# Editing a minibinder against a nucleotidyltransferase domain

The target was a bacterial polymerase beta nucleotidyltransferase domain-containing protein.

Target sequence: MSAGDVITDIPGIGPESTAALRAVFFEWYLQEVRLYGSRAKGTHRPGSDIDLCIMVPRLDLKRMASLEEAIDELLLPYEIDLCNYDDIENPALRLHIDRCGVLIFQAE

Starting binder sequence: ETVVIAYRPGTGRLRADPSPRVRAVSAEPLDAAKRVVRFTVEFDGDRISFEIDLSRLEPGGPASSFTLEHAGRRFEVLSRLNRRGHVRASVTLL

Modelled complex:
């Protein structure tokens, strides 16, 4: 566990949308969520997807679907891709998240 | 500079992540079937409006685009429907 990680805003996302997303993470008892993909790499466009990896905890399929529905009800003007870190089979993706994943939410 | 917009046709709910110069965004259906929606973006004491014909978009399909010109400024508008039928749009000052 890195005590030096700093919670960072999602690049290109407005503060109200960021706050709404984090409130859902808190209500779902997520412990750590990292951003990956184009926004984490700085190659995104304004309407690019938000690629999020739930580092802790692992959500089963039913809880993941419920979380996706709760996020969709926020009516964010972005597509949100969620995954469980523990379910990633692609080694290149796992390495990308490990090296470049941006901490955007962490429970106390 | 880009504002991004989500709009739910059935309820009329709208959310936008405006740029610093955008003060407000609104949406109004123009017909009883609510197939054509007028969006208005207010910025720096000015406003632009454009219409999106939702019947020309497919859920989960690609974005369509056009440009518009207002007061010597040019804007690019992208629009699409997500898989749930919600409108996703962006307006970029060129």
């Amino acid at each position: 566990m890195s005590a030096g990680d700093v919670i960072t805003d999602i690049p290109g996302i407005g503060p109200e949308s960021t706050a709404a997303l984090r409130a859902v993470f808190f209500e779902w008892y997520l412990q750590e969520v990292r951003l990956y993909g184009s926004r984490a790499k700085g190659t995104h466009r304004p309407g690019s997807d938000i690629d999020l990896c739930i580092m802790v905890p692992r959500l089963d399929l039913k809880r993941m679907a419920s979380l996706e529905e709760a996020i969709d009800e926020l009516l964010l003007p972005y597509e949100i891709d969620l995954c469980n870190y523990d379910d990633i089979e692609n080694p290149a993706l796992r390495l990308h998240i490990d090296r470049c994943g941006v901490l955007i939410f962490q429970a106390e | 500079e880009t504002v991004v917009i989500a709009y739910r046709p059935g309820t009329g709910r709208l959310r936008a992540d405006p740029s610093p110069r955008v003060r407000a965004v609104s949406a109004e259906p123009l017909d009883a079937a609510k197939r054509v929606v007028r969006f208005t973006v207010e910025f720096d004491g000015d406003r632009i409006s454009f219409e999106i014909d939702l019947s020309r978009l497919e859920p989960g399909g690609p974005a369509s685009s056009f440009t518009l010109e207002h007061a010597g400024r040019r804007f690019e508008v992208l629009s699409r429907l997500n898989r749930r039928g919600h409108v996703r749009a962006s307006v970029t000052l060129l």

Every structure here, and every gain, loss or tie, is a computational estimate rather than a measurement.

## 1. Asp17 to Leu, Arg84 to Pro

With the binder edits Asp17 to Leu and Arg84 to Pro, predicted affinity was lower than that of the starting design, which remained the current lead. The edits removed a negative charge from strand 2 and a positive one from a loop, where proline would also restrict the backbone. Neither design could be placed reliably on the target, so no particular contact could be blamed.

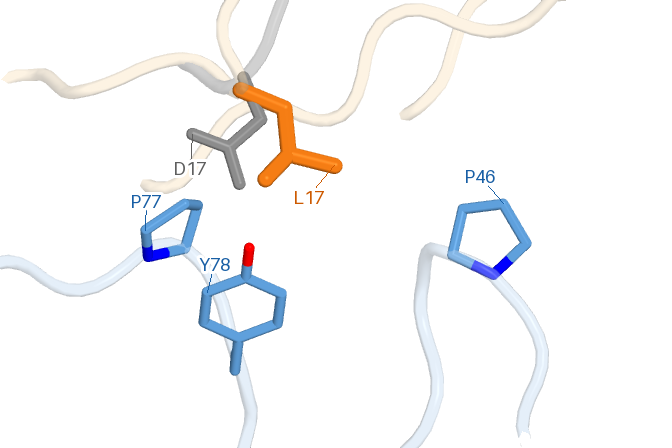
Asp17 to Leu, with the old binder laid onto the new pose, showing the old side chain in gray, the new one in orange and target Pro46, Pro77 and Tyr78 in blue. Each close-up shows one of several predicted models, with close polar atoms joined by dashes; the discussion ignores those that don't recur across predictions.

## 2. Asp17 to Glu, Asn82 to Val

The variant with Asp17 to Glu and Asn82 to Val was dropped, as it was predicted to bind worse. Glutamate kept the charge on strand 2 but lengthened its reach, while valine replaced a polar amide on strand 7. The binding geometry was too uncertain to say which mattered.

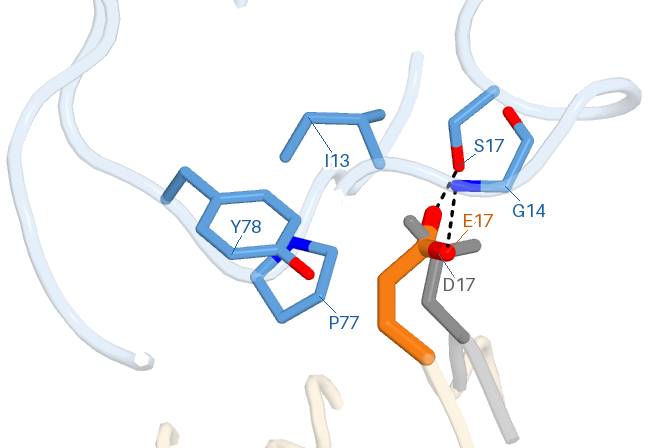
Asp17 to Glu, with target Ile13, Gly14, Ser17, Pro77 and Tyr78.

## 3. Arg13 to Lys, Asp17 to Tyr, Arg80 to Tyr

Introducing Arg13 to Lys, Asp17 to Tyr and Arg80 to Tyr gave looser modelled binding than the current lead's. Lysine preserved a positive charge on strand 2, and the tyrosines put aromatic rings in place of charges on strands 2 and 7. Tyrosine often serves interfaces well, but no dependable pose emerged here.

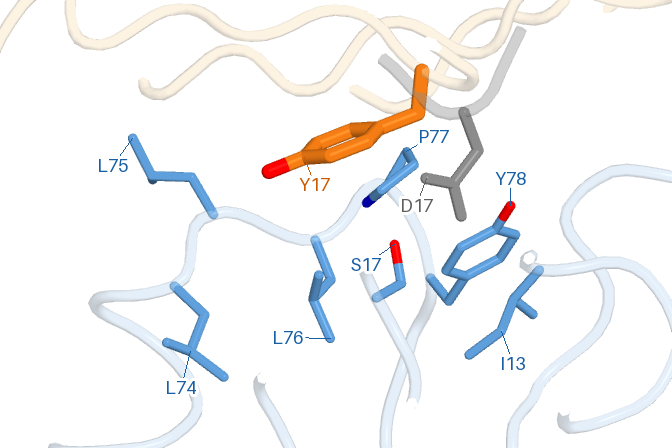
Asp17 to Tyr, with target Ile13, Ser17 and Leu74 through Tyr78.

## 4. Arg80 to Lys, Asn82 to Tyr

With Arg80 to Lys and Asn82 to Tyr, computed affinity fell below that of the current lead. Both edits sat on strand 7, one shortening a basic side chain and the other adding bulk. Without a trustworthy placement on the target, the loss went unexplained.

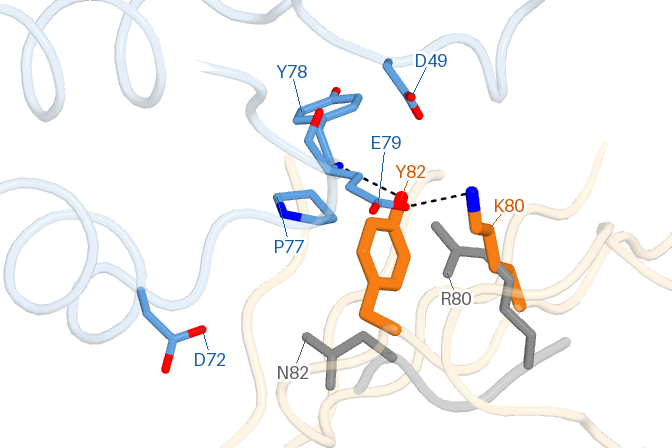
Asn82 to Tyr and Arg80 to Lys, with target Asp49, Asp72, Pro77, Tyr78 and Glu79.

## 5. Arg13 to Phe, Arg88 to Val

The variant carrying Arg13 to Phe and Arg88 to Val was set aside for weaker predicted binding. Arginines on strands 2 and 8 became hydrophobic residues. Losing positive charge may have been costly against this acidic target, though the pose was too doubtful to confirm it.

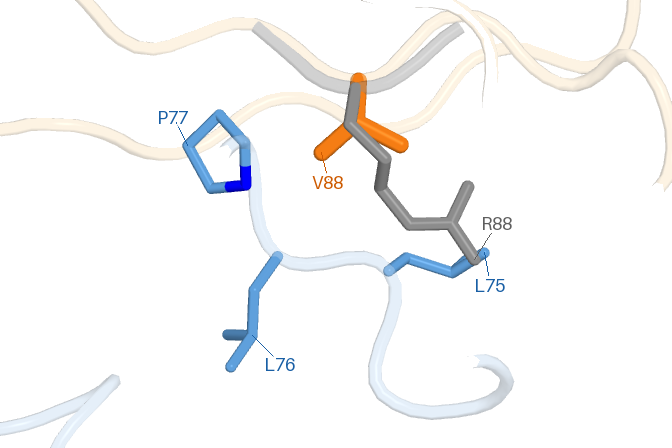
Arg88 to Val, with the old binder laid onto the new pose and target Leu75, Leu76 and Pro77 drawn.

## 6. Thr2 to Tyr, Arg13 to Trp, Arg15 to Lys

When Thr2 to Tyr, Arg13 to Trp and Arg15 to Lys went in, modelled binding loosened. Strands 1 and 2 each gained a large ring, while position 15 kept its charge with less capacity for hydrogen bonding. How this variant met the target was unresolved, and the current lead stayed.

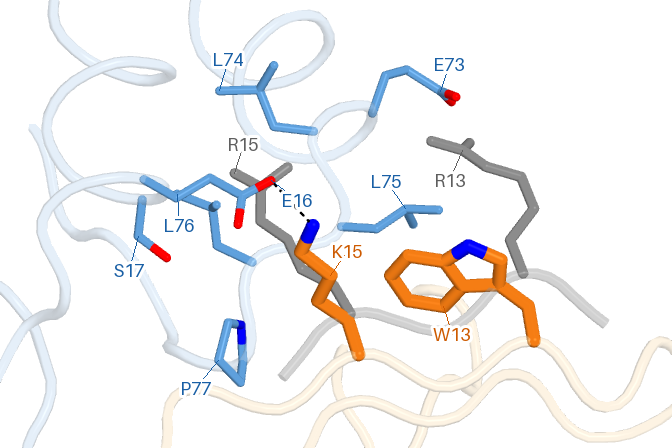
Arg15 to Lys and Arg13 to Trp, with target Glu16, Ser17 and Glu73 through Pro77.

## 7. Val3 to Ile, Ala6 to Thr, Asn82 to Arg

For Val3 to Ile, Ala6 to Thr and Asn82 to Arg, estimated affinity was lower than the current lead's. Two side chains on strand 1 grew, and strand 7 gained a positive charge. There were no reliable contacts to interpret, but extra charge was apparently not enough in this combination.

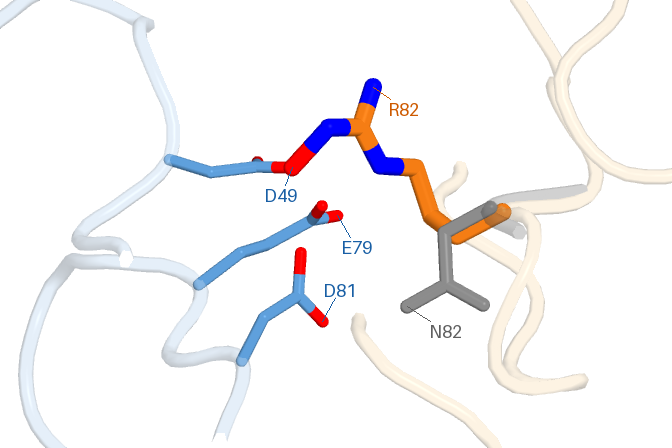
Asn82 to Arg, with the old binder laid onto the new pose and target Asp49, Glu79 and Asp81 drawn.

## 8. Ala6 to Val, Asp17 to Lys, Arg80 to Tyr

The variant combining Ala6 to Val, Asp17 to Lys and Arg80 to Tyr was discarded, with worse binding expected. It added a branched side chain on strand 1, reversed a charge on strand 2 and removed one from strand 7. Its uncertain placement left the cause open.

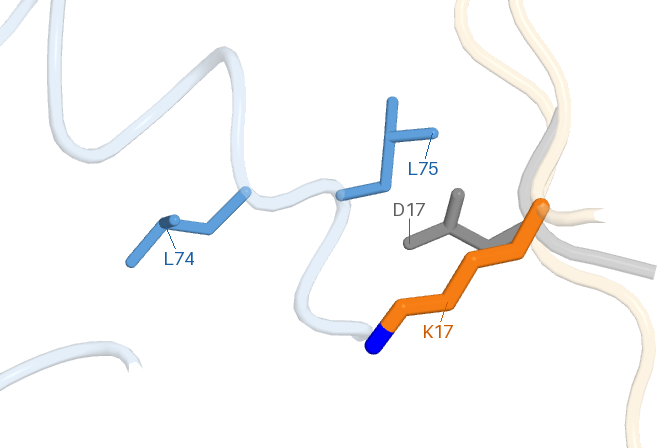
Asp17 to Lys, with the old binder laid onto the new pose and target Leu74 and Leu75 drawn.

## 9. Ala6 to Lys, Asp17 to Thr, Arg80 to Ile

Introducing Ala6 to Lys, Asp17 to Thr and Arg80 to Ile weakened predicted binding, so the starting design was still the current lead. Threonine and isoleucine generally suit strands, while lysine replaced a tiny side chain with a long, charged one. Again, no convincing complex formed to explain the result.

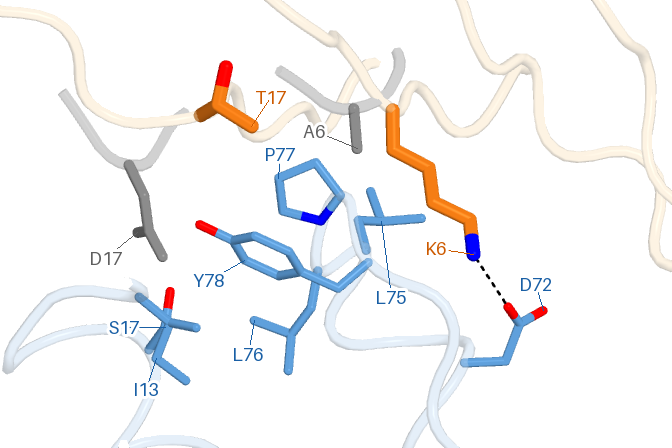
Asp17 to Thr and Ala6 to Lys, with target Ile13, Ser17, Asp72 and Leu75 through Tyr78.

## 10. Val4 to Asn, His86 to Asp

With Val4 to Asn and His86 to Asp, predicted affinity was far higher, and this variant became the current lead.

Unlike the starting design, it took up a credible pose. On binder strand 1, Asn4 hydrogen-bonded to the backbone of target Pro46 and rested against target Pro77 and Tyr78. Valine's side chain cannot make such a bond. On strand 8, Asp86 lay near target Asp72, a pairing that would normally repel. That chemistry suggested Asn4 as the likelier contributor, but the edits came together and neither could be credited alone.

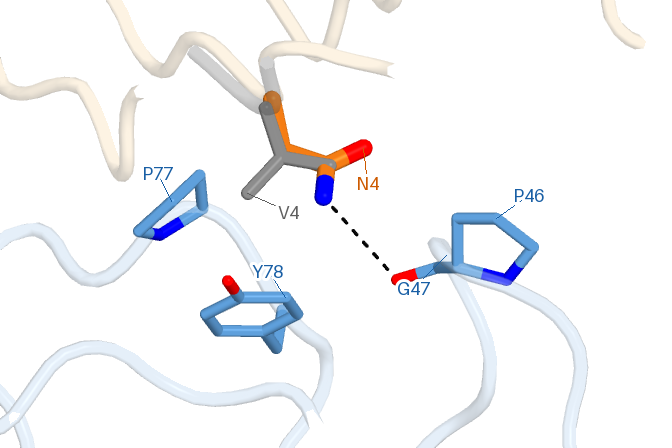
Val4 to Asn, with target Pro46, Gly47, Pro77 and Tyr78.

## 11. Arg13 to Tyr, Arg84 to Lys

The variant with Arg13 to Tyr and Arg84 to Lys was dropped, as it was computed to bind far worse than the current lead.

Before the edits, Arg13 on strand 2 hydrogen-bonded to the backbone of target Glu73 and lay against target Leu75. In a binder loop, Arg84 pressed against target Asp72 and formed a salt bridge with it. Afterward, the pose was no longer dependable. Tyrosine lacks arginine's charge and lysine lacks its broad guanidinium group, so either could have weakened the hold on this acidic helix.

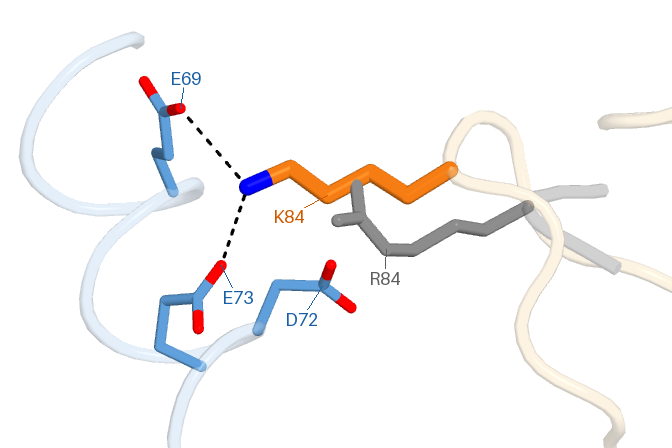
Arg84 to Lys, with target Glu69, Asp72 and Glu73.

## 12. Arg8 to Asp, Asp17 to Phe, Asp86 to Ile

Putting in Arg8 to Asp, Asp17 to Phe and Asp86 to Ile gave much looser modelled binding, and none of them was kept.

In the current lead, Arg8 on strand 1 engaged both the charge and the backbone of target Asp72 while leaning on target Leu75. Binder Asp17 hydrogen-bonded to the target's Ser17, Tyr78 and Gly14 backbone, and nestled against its Pro77 and Tyr78.

The variant had no reliable pose. An acid at position 8 probably repelled target Asp72, and phenylalanine could not reproduce the polar bonds of binder Asp17. Any relief from removing the like charge at position 86 was evidently outweighed.

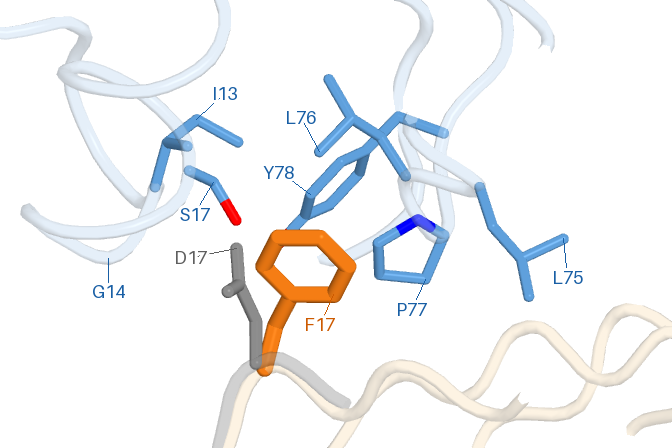
Asp17 to Phe, with the variant laid onto the earlier design's pose and target Ile13, Gly14, Ser17 and Leu75 through Tyr78 drawn.

## 13. Arg8 to Tyr, Leu14 to Asn, Arg15 to Val

With Arg8 to Tyr, Leu14 to Asn and Arg15 to Val, computed affinity was far below that of the current lead, which stayed in place.

On strand 2, Arg15 had hydrogen-bonded to the backbone of target Leu74 and stretched along target Leu75, Leu76 and Pro77, while binder Leu14 only grazed Leu75. The variant sat differently. Its Tyr8 and Asn14 made no consistent contact, so the link from position 8 to target Asp72 was gone, and Val15 merely brushed target Leu75. Losing the arginines seemed the likeliest cause, though a polar residue at position 14 might also have unsettled the fold.

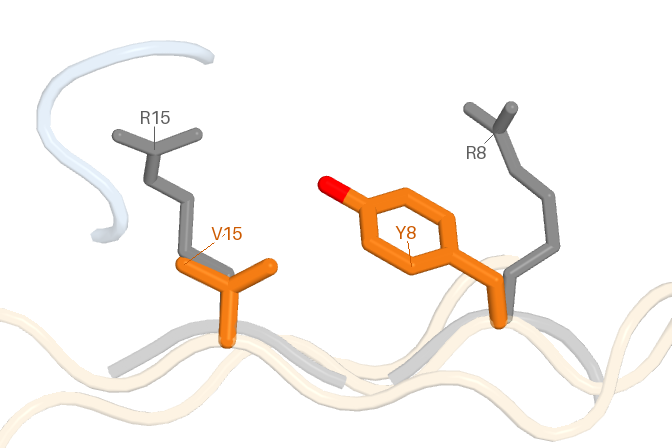
Arg15 to Val and Arg8 to Tyr, with the old binder laid onto the new pose and no target residue near enough to draw.

## 14. Asn4 to Gln, Lys34 to Arg, Ser90 to Thr

The variant with Asn4 to Gln, Lys34 to Arg and Ser90 to Thr brought no real gain or loss in predicted binding, and was not carried forward.

Like asparagine, Gln4 bonded to the backbone of target Pro46 and sat against target Pro77 and Tyr78, suggesting room for a longer amide. Binder positions 34, in a loop, and 90, on strand 8, had no lasting contact with the target before or after.

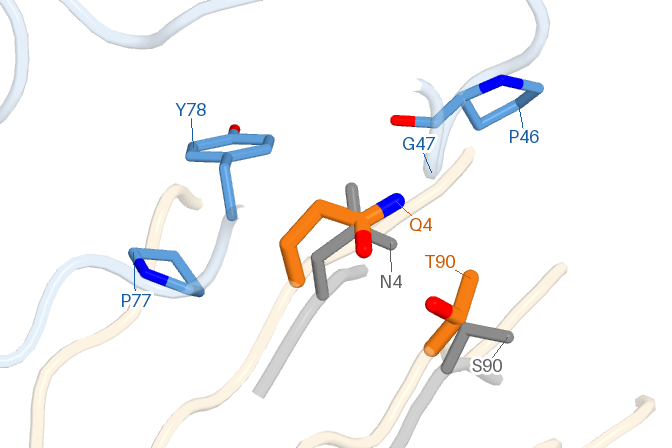
Asn4 to Gln and Ser90 to Thr, with target Pro46, Gly47, Pro77 and Tyr78.

## 15. Asn4 to Glu, Pro29 to Phe, Asn82 to Ser

Introducing Asn4 to Glu, Pro29 to Phe and Asn82 to Ser tightened modelled binding, making this variant the current lead.

Glu4 stayed against target Pro77 and Tyr78, but its backbone partner was now target Gly47 instead of Pro46. Position 29, on strand 3, made no steady contact in either design, and Ser82 only skimmed target Glu79, as Asn82 had.

Unedited binder residues shifted too. Leu78 met target Pro46, Arg83 took over from Arg80 in the salt bridge to target Glu79, and Arg88 moved its hydrogen bond from the backbone of target Leu76 to that of Tyr78. The gain may have come from this resettling, which could not be traced to one edit.

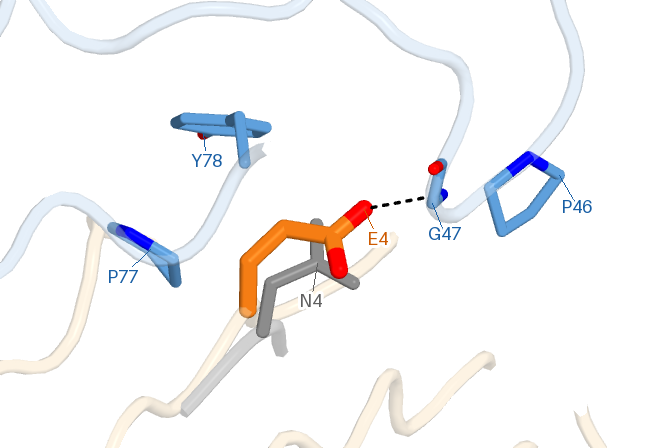
Asn4 to Glu, with target Pro46, Gly47, Pro77 and Tyr78.

## 16. Ala6 to Ser, Arg83 to Lys, Ser90 to Leu

With Ala6 to Ser, Arg83 to Lys and Ser90 to Leu, predicted affinity was far lower than the current lead's, and the edits were dropped.

Ser6 still touched target Leu75 and Pro77, and Leu90 met target Pro46 as Ser90 had. In the loop, Lys83 lost the salt bridge to target Glu79 despite keeping its charge. Elsewhere in the binder, Asp17 came away from target Pro77, Leu78 left target Pro46, and Arg88 lost its bond to the target's Tyr78 backbone. A hydroxyl on a greasy patch, lysine's shorter reach or leucine's bulk could each have disturbed the fit.

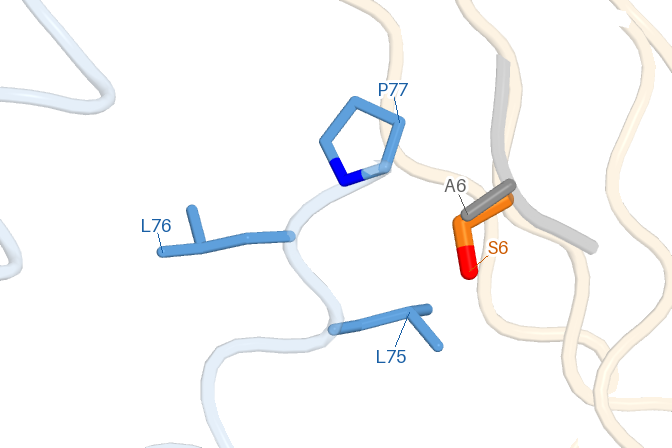
Ala6 to Ser, with target Leu75, Leu76 and Pro77.

## What this target wants from a binder

Variant 15 was the best overall, predicted to bind far better than the start, with moderate confidence in its modelled interface. Its net edits were Val4 to Glu, Pro29 to Phe, Asn82 to Ser and His86 to Asp.

Final binder sequence: ETVEIAYRPGTGRLRADPSPRVRAVSAEFLDAAKRVVRFTVEFDGDRISFEIDLSRLEPGGPASSFTLEHAGRRFEVLSRLSRRGDVRASVTLL

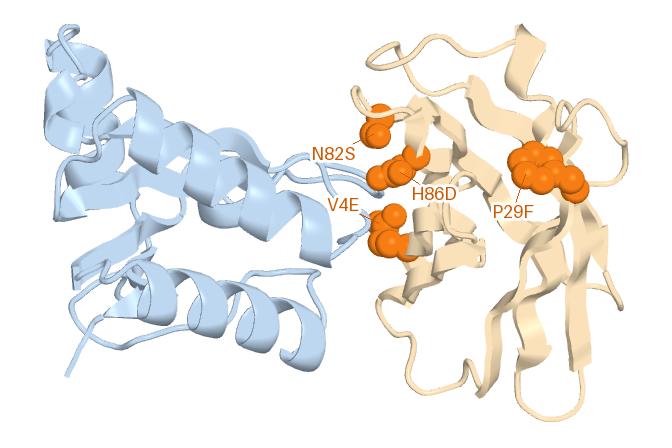
The final complex, with the target in pale blue, the binder in pale orange and side chains that differ from the start as orange spheres.

The predictions favored binder strands laid against the target's Leu75 to Glu79 loop, with side chains that combine packing and hydrogen bonding. At position 4, that meant a polar residue able to reach the target backbone at Pro46 or Gly47: Glu in the best design, or Asn or Gln. Position 17 appeared to want Asp, bonding to target Gly14, Ser17 and Tyr78. The binder's small Ala6 fitted against target Leu75 and Pro77, while its Thr2, Leu78 and Ser90 gathered around target Pro46.

Arginine was favored at binder positions 8, 13, 15, 83, 84 and 88, plausibly because it can lie along nonpolar surfaces while its tip bonds to acids or backbone. Arg8 and Arg84 paired with target Asp72, Arg13 with target Glu73, and Arg83 and Arg88 with target Glu79, while Arg15 held the backbone of target Leu74.

The predictions argued against replacing Asp17 or these arginines, even with residues of the same charge. Every variant that did so fared worse, although each carried several edits, so the overall pattern is better supported than any single position.